A phenylalanine on a β-strand, met by two tyrosines of the starting antibody, marks the binding site on the molybdopterin synthase sulfur carrier subunit from Chloroflexota. Around it lie other strand residues, a helical patch and a tail ending in two glycines.

The target sequence is: MIRINVLFFAAMRTLTGKKSEEVELPDAACISGLKDELIARYPDGELIIKSMLASINQVFADAEAELSDGDEVALFPHVSGG

The starting Fv is: VH: EVQLQQSGPELVQPGASVKISCKTSGYGKDVYNVHWVKQSHGKSLEWIGGITPKWGMASYKQSFKDKATLTVDKSSSTAYMELNSLTSEDSAVYYCATENNHYWGQGTLVTVSA VL: DILLTQSPAILSVSPGERVSFSCRASQSWQQHEHWFQQRINGSPRLLIEYHRLQTSGIPSRFSGSGSGTDFTLTINSVESEDIADYYCQQDHDTGETFGSGTKLEIK

Here is the predicted structure of the unmutated complex.
Amino acid sequence: MIRINVLFFAAMRTLTGKKSEEVELPDAACISGLKDELIARYPDGELIIKSMLASINQVFADAEAELSDGDEVALFPHVSGG
Amino acid sequence: EVQLQQSGPELVQPGASVKISCKTSGYGKDVYNVHWVKQSHGKSLEWIGGITPKWGMASYKQSFKDKATLTVDKSSSTAYMELNSLTSEDSAVYYCATENNHYWGQGTLVTVSA
Amino acid sequence: DILLTQSPAILSVSPGERVSFSCRASQSWQQHEHWFQQRINGSPRLLIEYHRLQTSGIPSRFSGSGSGTDFTLTINSVESEDIADYYCQQDHDTGETFGSGTKLEIK
């Protein structure tokens, strides 16, 4: 299990009611796996969560980017086509 | 909380360029997007484009691709929009907004003299 | 191009009345419909995002609904401070589009 801190911006903050959340994931989990876990926690937000860009420790990350214990992940909207 | 402070009003001649600033403060981490919006007097809002300051990626509405240039200065947390080849059609209030339009600047009036 | 049509252009109501603002999109971008308030001399203010989520600090009298191409903003009991222009907005793959606006007047 890895433990990461997820930062919420824009609609993620509105959806979750939080600025951040600690999430536990299996070892070798990716950004897509984090999004799946968040969708399980916030099922009404599936389309919102899927539309977000991600960064890991302030570096842009795609859906396949692997997470490590203690990572800080930001979820934020892209400029166009939410 | 996040605050956006825009540069002051501009009175310019046709054919000139203008560069509007939008400074972000009150935020512990870099903002991930800045949008720019035009509002002509008595008209609706018109999206110009947006930029992701951390990576400098910009996107534009097609009609503004040759009119506007979006840039950022990460060291000062300031986004810029430059409008070139100004005409009277460019006279408007210009807004910046961040966090997908959750926070808005106060607006910058640009007046292009006839 | 995407077009957002708001109707009517002006709503004139008495304090305490329920009012609804209509927005029709030329294309569906489900859940990517948002509502803004702009008071005279003010900046736009995001009220409702993803057609139904109230943003922080927005009075509970504001609500949003809709699906497909038809979206509604409702104020269940209008107050004098609600005098403003209201815009719908859609995020889409080529950017953002704002509607033409509806002006709310209080009798």

Every structure and binding outcome here comes from computation, and none has been measured. Numbering is sequential along each chain; antibody residues are marked VH or VL, and those they contact belong to the target.

The first mutant, VH serine 59 to threonine with VL leucine 53 to valine, is predicted to reduce affinity relative to the starting design. The CDR-H2 serine grazes Val79 and Ser80 in the tail, while the CDR-L2 leucine rests on helical Thr14. The mutant cannot be placed reliably, but valine may be too short, or threonine too crowded. The starting design remains the incumbent, the best so far.

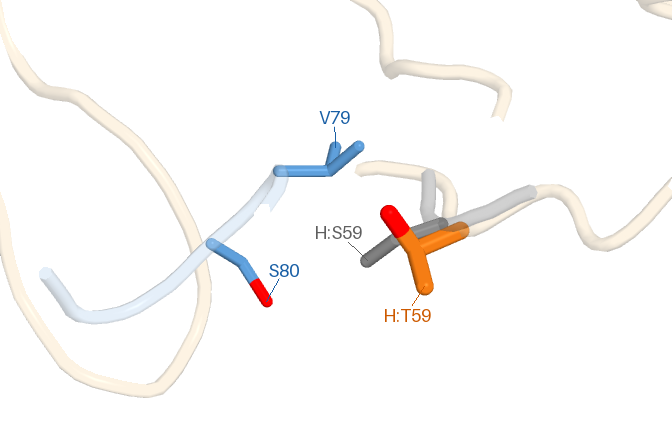
VH serine 59 to threonine is overlaid on the earlier pose beside Val79 and Ser80, with the old side chain gray, the new orange and target residues blue. Dashes in these pictures mark polar contacts in a single prediction; some don't hold up in repeat predictions, and the text doesn't count them.

Should VH glutamate 99 to aspartate and VH asparagine 100 to phenylalanine be made together, recognition is expected to improve. In CDR-H3, the shorter acid gives up packing on Phe9 and Ala10, keeps its hydrogen bond to the Ala10 backbone and gains a salt bridge with Arg13. Where asparagine meets only Pro77, phenylalanine also covers Ala10 and Phe76, a nonpolar surface suited to a ring. Elsewhere, VH Ser59 gains Gly81, while packing between VH Tyr32 and Ala74, and between VL Glu49 and Thr14, is lost. Either edit could supply the benefit, and both are carried forward.

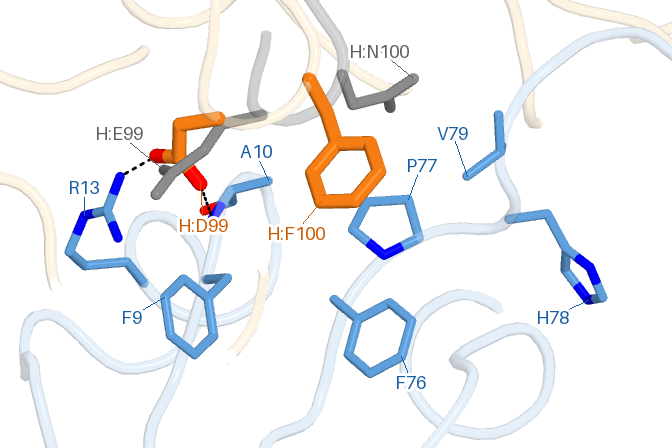
VH glutamate 99 to aspartate and asparagine 100 to phenylalanine appear with target Phe9, Ala10, Arg13, Phe76 and Pro77.

For VH aspartate 30 to threonine, the computed result is weaker binding. This CDR-H1 aspartate lies against Phe9 and hydrogen-bonds to Gln58, although it sits near the like charge of Glu72. Threonine yields no dependable pose; the hydrogen bond may be worth more than relief from repulsion. Aspartate stays.

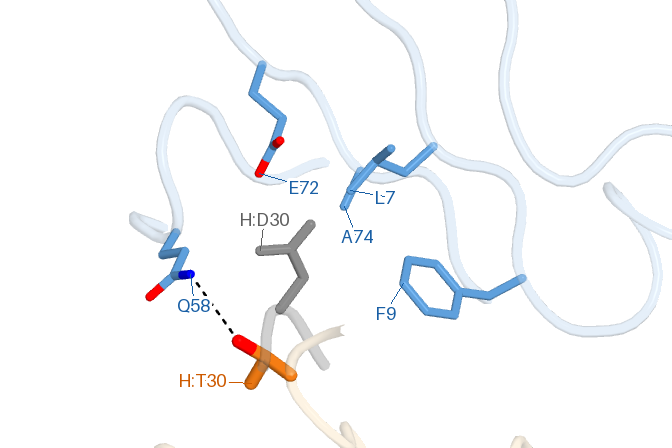
VH aspartate 30 to threonine is shown with target Phe9, Gln58 and Glu72.

The VH histidine 102 to leucine change badly hurts predicted binding. The CDR-H3 histidine sits against Ala10, and the mutant's placement is uncertain. Leucine should also suit an alanine, so this contact does not explain the loss. The edit is dropped.

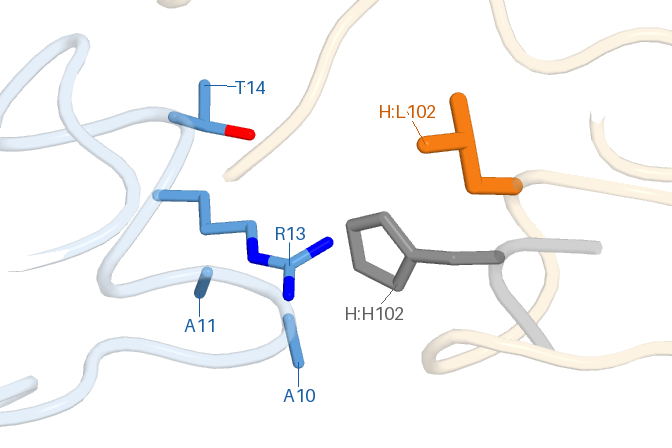
VH histidine 102 to leucine is shown with target Ala10, Ala11, Arg13 and Thr14.

VH lysine 29 to phenylalanine with VL arginine 52 to serine is predicted to reduce affinity sharply against the incumbent. The CDR-H1 lysine has no persistent target contact at this stage, whereas the CDR-L2 arginine hydrogen-bonds to the Asp44 backbone. No trustworthy complex emerges. Serine probably cannot span that distance, and phenylalanine may disturb its own loop; neither is kept.

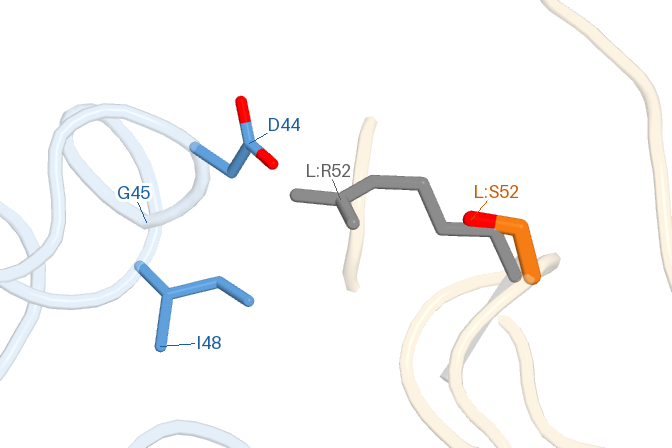
VL arginine 52 to serine is overlaid on the earlier pose near target Asp44, Gly45 and Ile48.

Should VH threonine 52 to histidine accompany VH lysine 54 to leucine, recognition is expected to deteriorate. Within CDR-H2, the threonine brushes Val79 and the lysine lies along Gln58. The new contacts are unresolved, though a ring might crowd the tail. The incumbent stands.

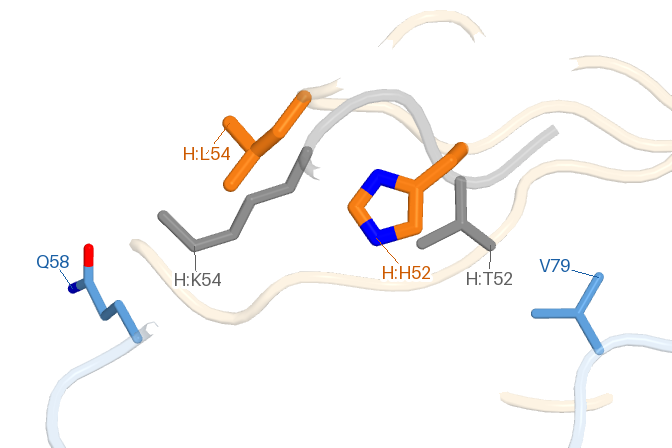
VH threonine 52 to histidine and lysine 54 to leucine are overlaid on the earlier pose near target Gln58 and Val79.

For VH tyrosine 27 to threonine with VH tryptophan 55 to glutamine, computation gives much weaker binding. The CDR-H1 tyrosine meets Phe9, and the CDR-H2 tryptophan covers Ser55, Phe60 and Phe76. Smaller polar residues plausibly fail to replace this aromatic packing. The mutant has no settled pose and is discarded.

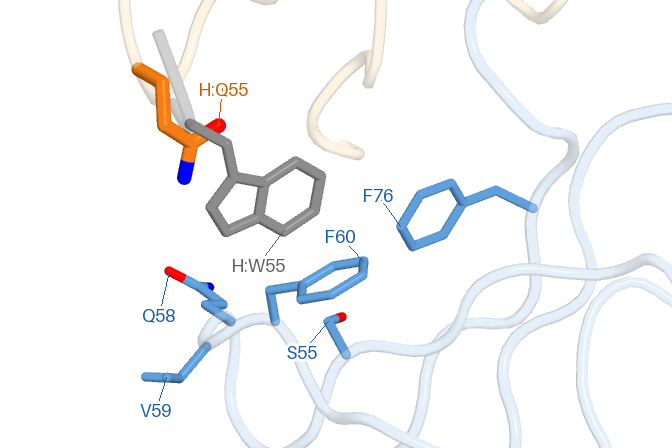
VH tryptophan 55 to glutamine is overlaid on the earlier pose near target Ser55, Phe60 and Phe76.

Pairing VH lysine 54 to leucine with VL aspartate 91 to threonine helps predicted binding. Leucine only skims Gln58, against which lysine packs, and the CDR-L3 threonine loses the aspartate's faint touch on Ser80. The backbone hydrogen bond between VL His92 and Gly81 also disappears, so the contacts do not account for the gain. Removing charges may make the interface cheaper to desolvate. Both edits are kept, and the leucine's return suggests that the VH histidine was the liability in its earlier pairing.

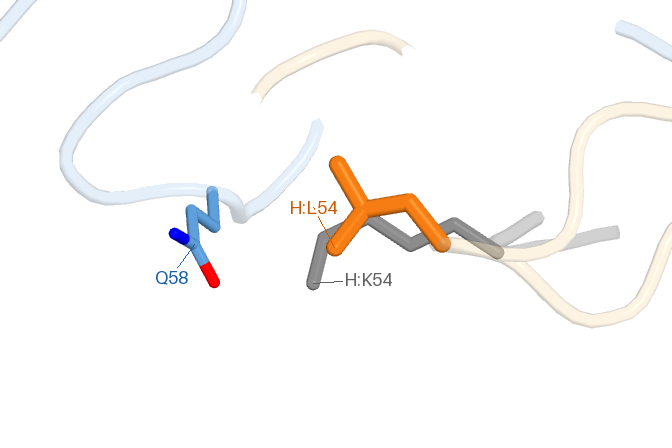
VH lysine 54 to leucine is shown beside target Gln58.

VL tyrosine 50 to serine with VL leucine 53 to methionine is predicted to reduce affinity greatly against the new incumbent. These CDR-L2 residues cover the helical patch, tyrosine on Ala11, Ile48 and neighbouring Met52, leucine on Thr14 and Ile48. The mutant's geometry is doubtful, but serine would probably uncover nonpolar surface, and flexible methionine may fit less snugly. Neither edit survives.

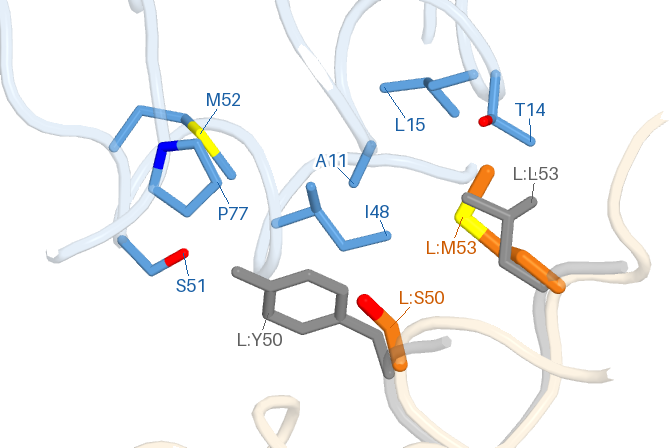
VL tyrosine 50 to serine and leucine 53 to methionine are overlaid on the earlier pose near target Ala11, Thr14, Ile48 and Met52.

Should VH serine 59 to tryptophan be made, recognition is expected to deteriorate severely. The serine now nestles against Ser80 and Gly81, and tryptophan gives no credible arrangement. Together with the earlier threonine mutant, this suggests little spare room beside the tail. Serine remains.

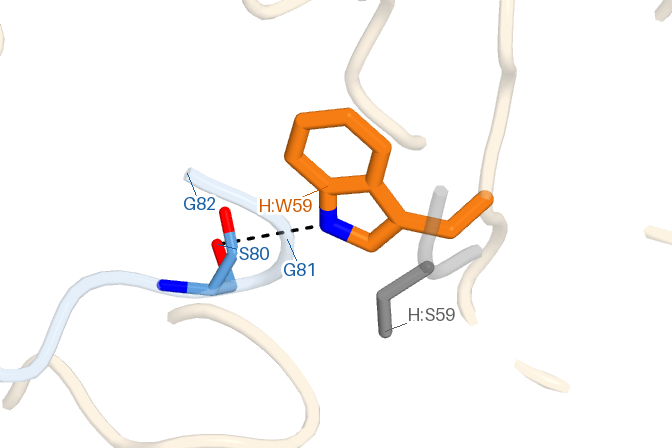
VH serine 59 to tryptophan is shown with target Ser80, Gly81 and Gly82.

For VL glutamate 49 to tryptophan, computed binding is far weaker. This framework glutamate touches Ala11 and hydrogen-bonds to Thr14. Tryptophan cannot be positioned with confidence; it lacks the acid's acceptor oxygens and may be too bulky against the helix. The edit is set aside.

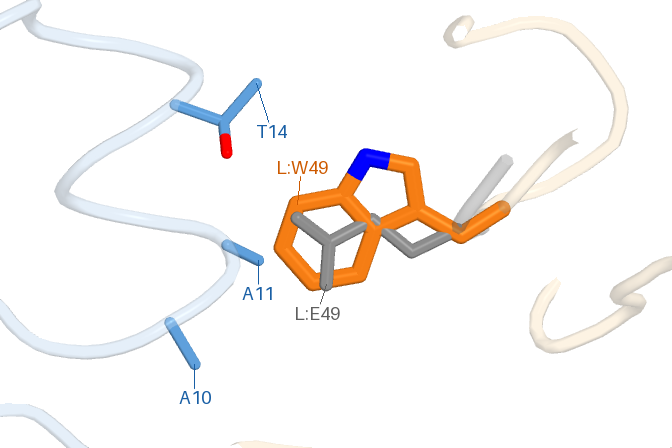
VL glutamate 49 to tryptophan is shown with target Ala10, Ala11 and Thr14.

The VH valine 31 to tyrosine change helps modelled binding. The CDR-H1 valine contacts Phe9 and Phe76. Tyrosine gives up Phe76 but spreads across Leu7, Phe9, Gln58 and Ala74 and hydrogen-bonds to Glu72, while VH Asp30 no longer sits close to that acid. A ring tipped with a hydroxyl seems well matched to nonpolar strands with a charged edge. Tyrosine joins the incumbent.

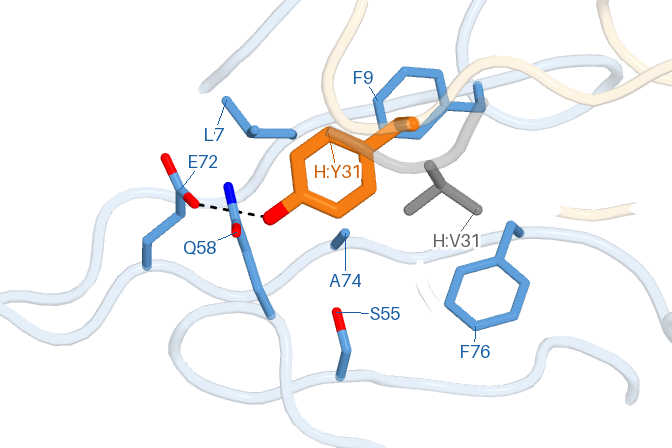
VH valine 31 to tyrosine is shown with target Leu7, Phe9, Gln58, Glu72 and Ala74.

VL threonine 94 to serine is predicted to leave affinity about level with the incumbent's. The CDR-L3 threonine makes no lasting contact, and serine only just reaches Ser80, so the lost methyl group apparently matters little. The edit is not adopted.

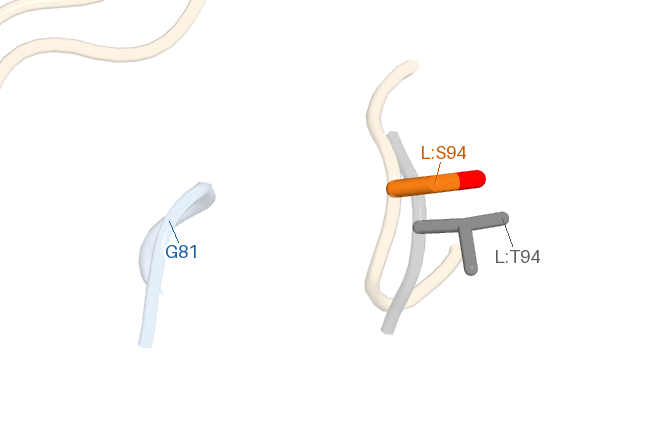
VL threonine 94 to serine is shown near target Gly81.

Should VH tyrosine 27 to serine accompany VH threonine 52 to tyrosine, recognition is expected to deteriorate markedly. The original tyrosine rests on Phe9, while the threonine has no stable partner on the target. Although no reliable pose results, the mutant echoes earlier losses involving a removed ring at VH 27 or an added one at VH 52. Neither effect is isolated, and the incumbent holds.

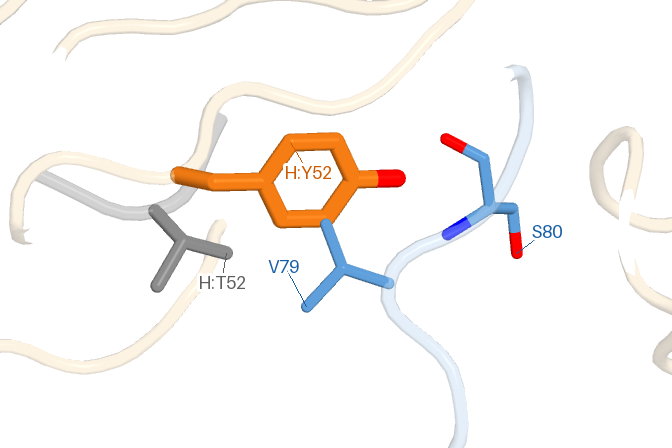
VH threonine 52 to tyrosine is overlaid on the earlier pose near target Val79 and Ser80.

For VH phenylalanine 100 to tryptophan with VL threonine 94 to lysine, computation gives tighter binding. The larger CDR-H3 ring retains Ala10, Phe76 and Pro77 and adds Phe9. Neither threonine nor lysine at VL 94 engages the target consistently. Broader aromatic packing is a plausible cause, although a contribution from lysine cannot be excluded. Both edits are retained.

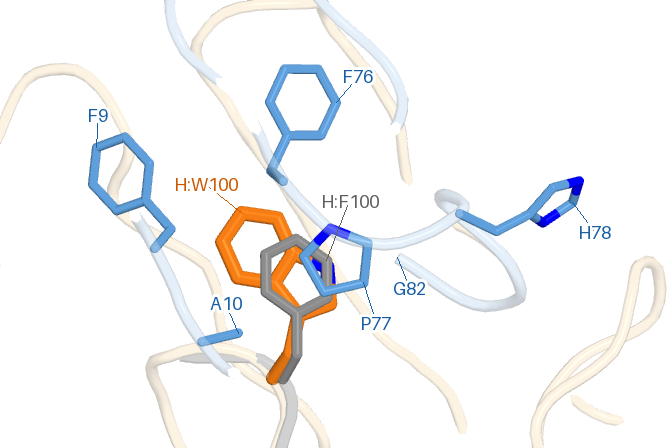
VH phenylalanine 100 to tryptophan is shown with target Phe9, Ala10, Phe76 and Pro77.

This last mutant is the best overall, with predicted binding far better than the starting design's. It carries VH Tyr31, Leu54, Asp99 and Trp100, and VL Thr91 and Lys94.

Its sequence is: VH: EVQLQQSGPELVQPGASVKISCKTSGYGKDYYNVHWVKQSHGKSLEWIGGITPLWGMASYKQSFKDKATLTVDKSSSTAYMELNSLTSEDSAVYYCATDWNHYWGQGTLVTVSA VL: DILLTQSPAILSVSPGERVSFSCRASQSWQQHEHWFQQRINGSPRLLIEYHRLQTSGIPSRFSGSGSGTDFTLTINSVESEDIADYYCQQTHDKGETFGSGTKLEIK

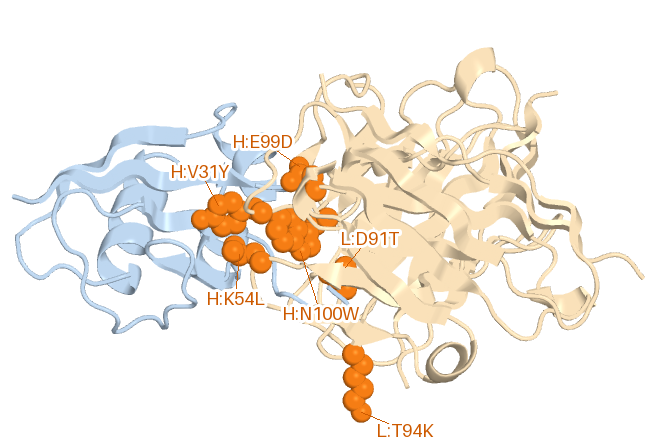
The final complex shows the target in pale blue and the antibody in pale orange, with side chains that differ from the start as orange spheres.

The predictions favor aromatic coverage of the target surface around Phe9, Phe60 and Phe76, supplied by tyrosines at VH 27 and 31 and tryptophans at VH 55 and 100. They also favor VL Tyr50 and Leu53 over the helical patch, and histidine over leucine at VH 102. Around this packing, the preferred side chains are polar and have specific partners: VH Asp99 with Arg13, VH Asp30 with Gln58, the VH Tyr31 hydroxyl with Glu72, VL Glu49 with Thr14, and VL Arg52 with the Asp44 backbone. Uncharged residues are preferred jointly at VH 54 and VL 91. Several of these preferences rest on paired edits, but the predictions consistently disfavor mutants that strip rings from the interface or add bulk beside the target's tail at VH 52 and 59.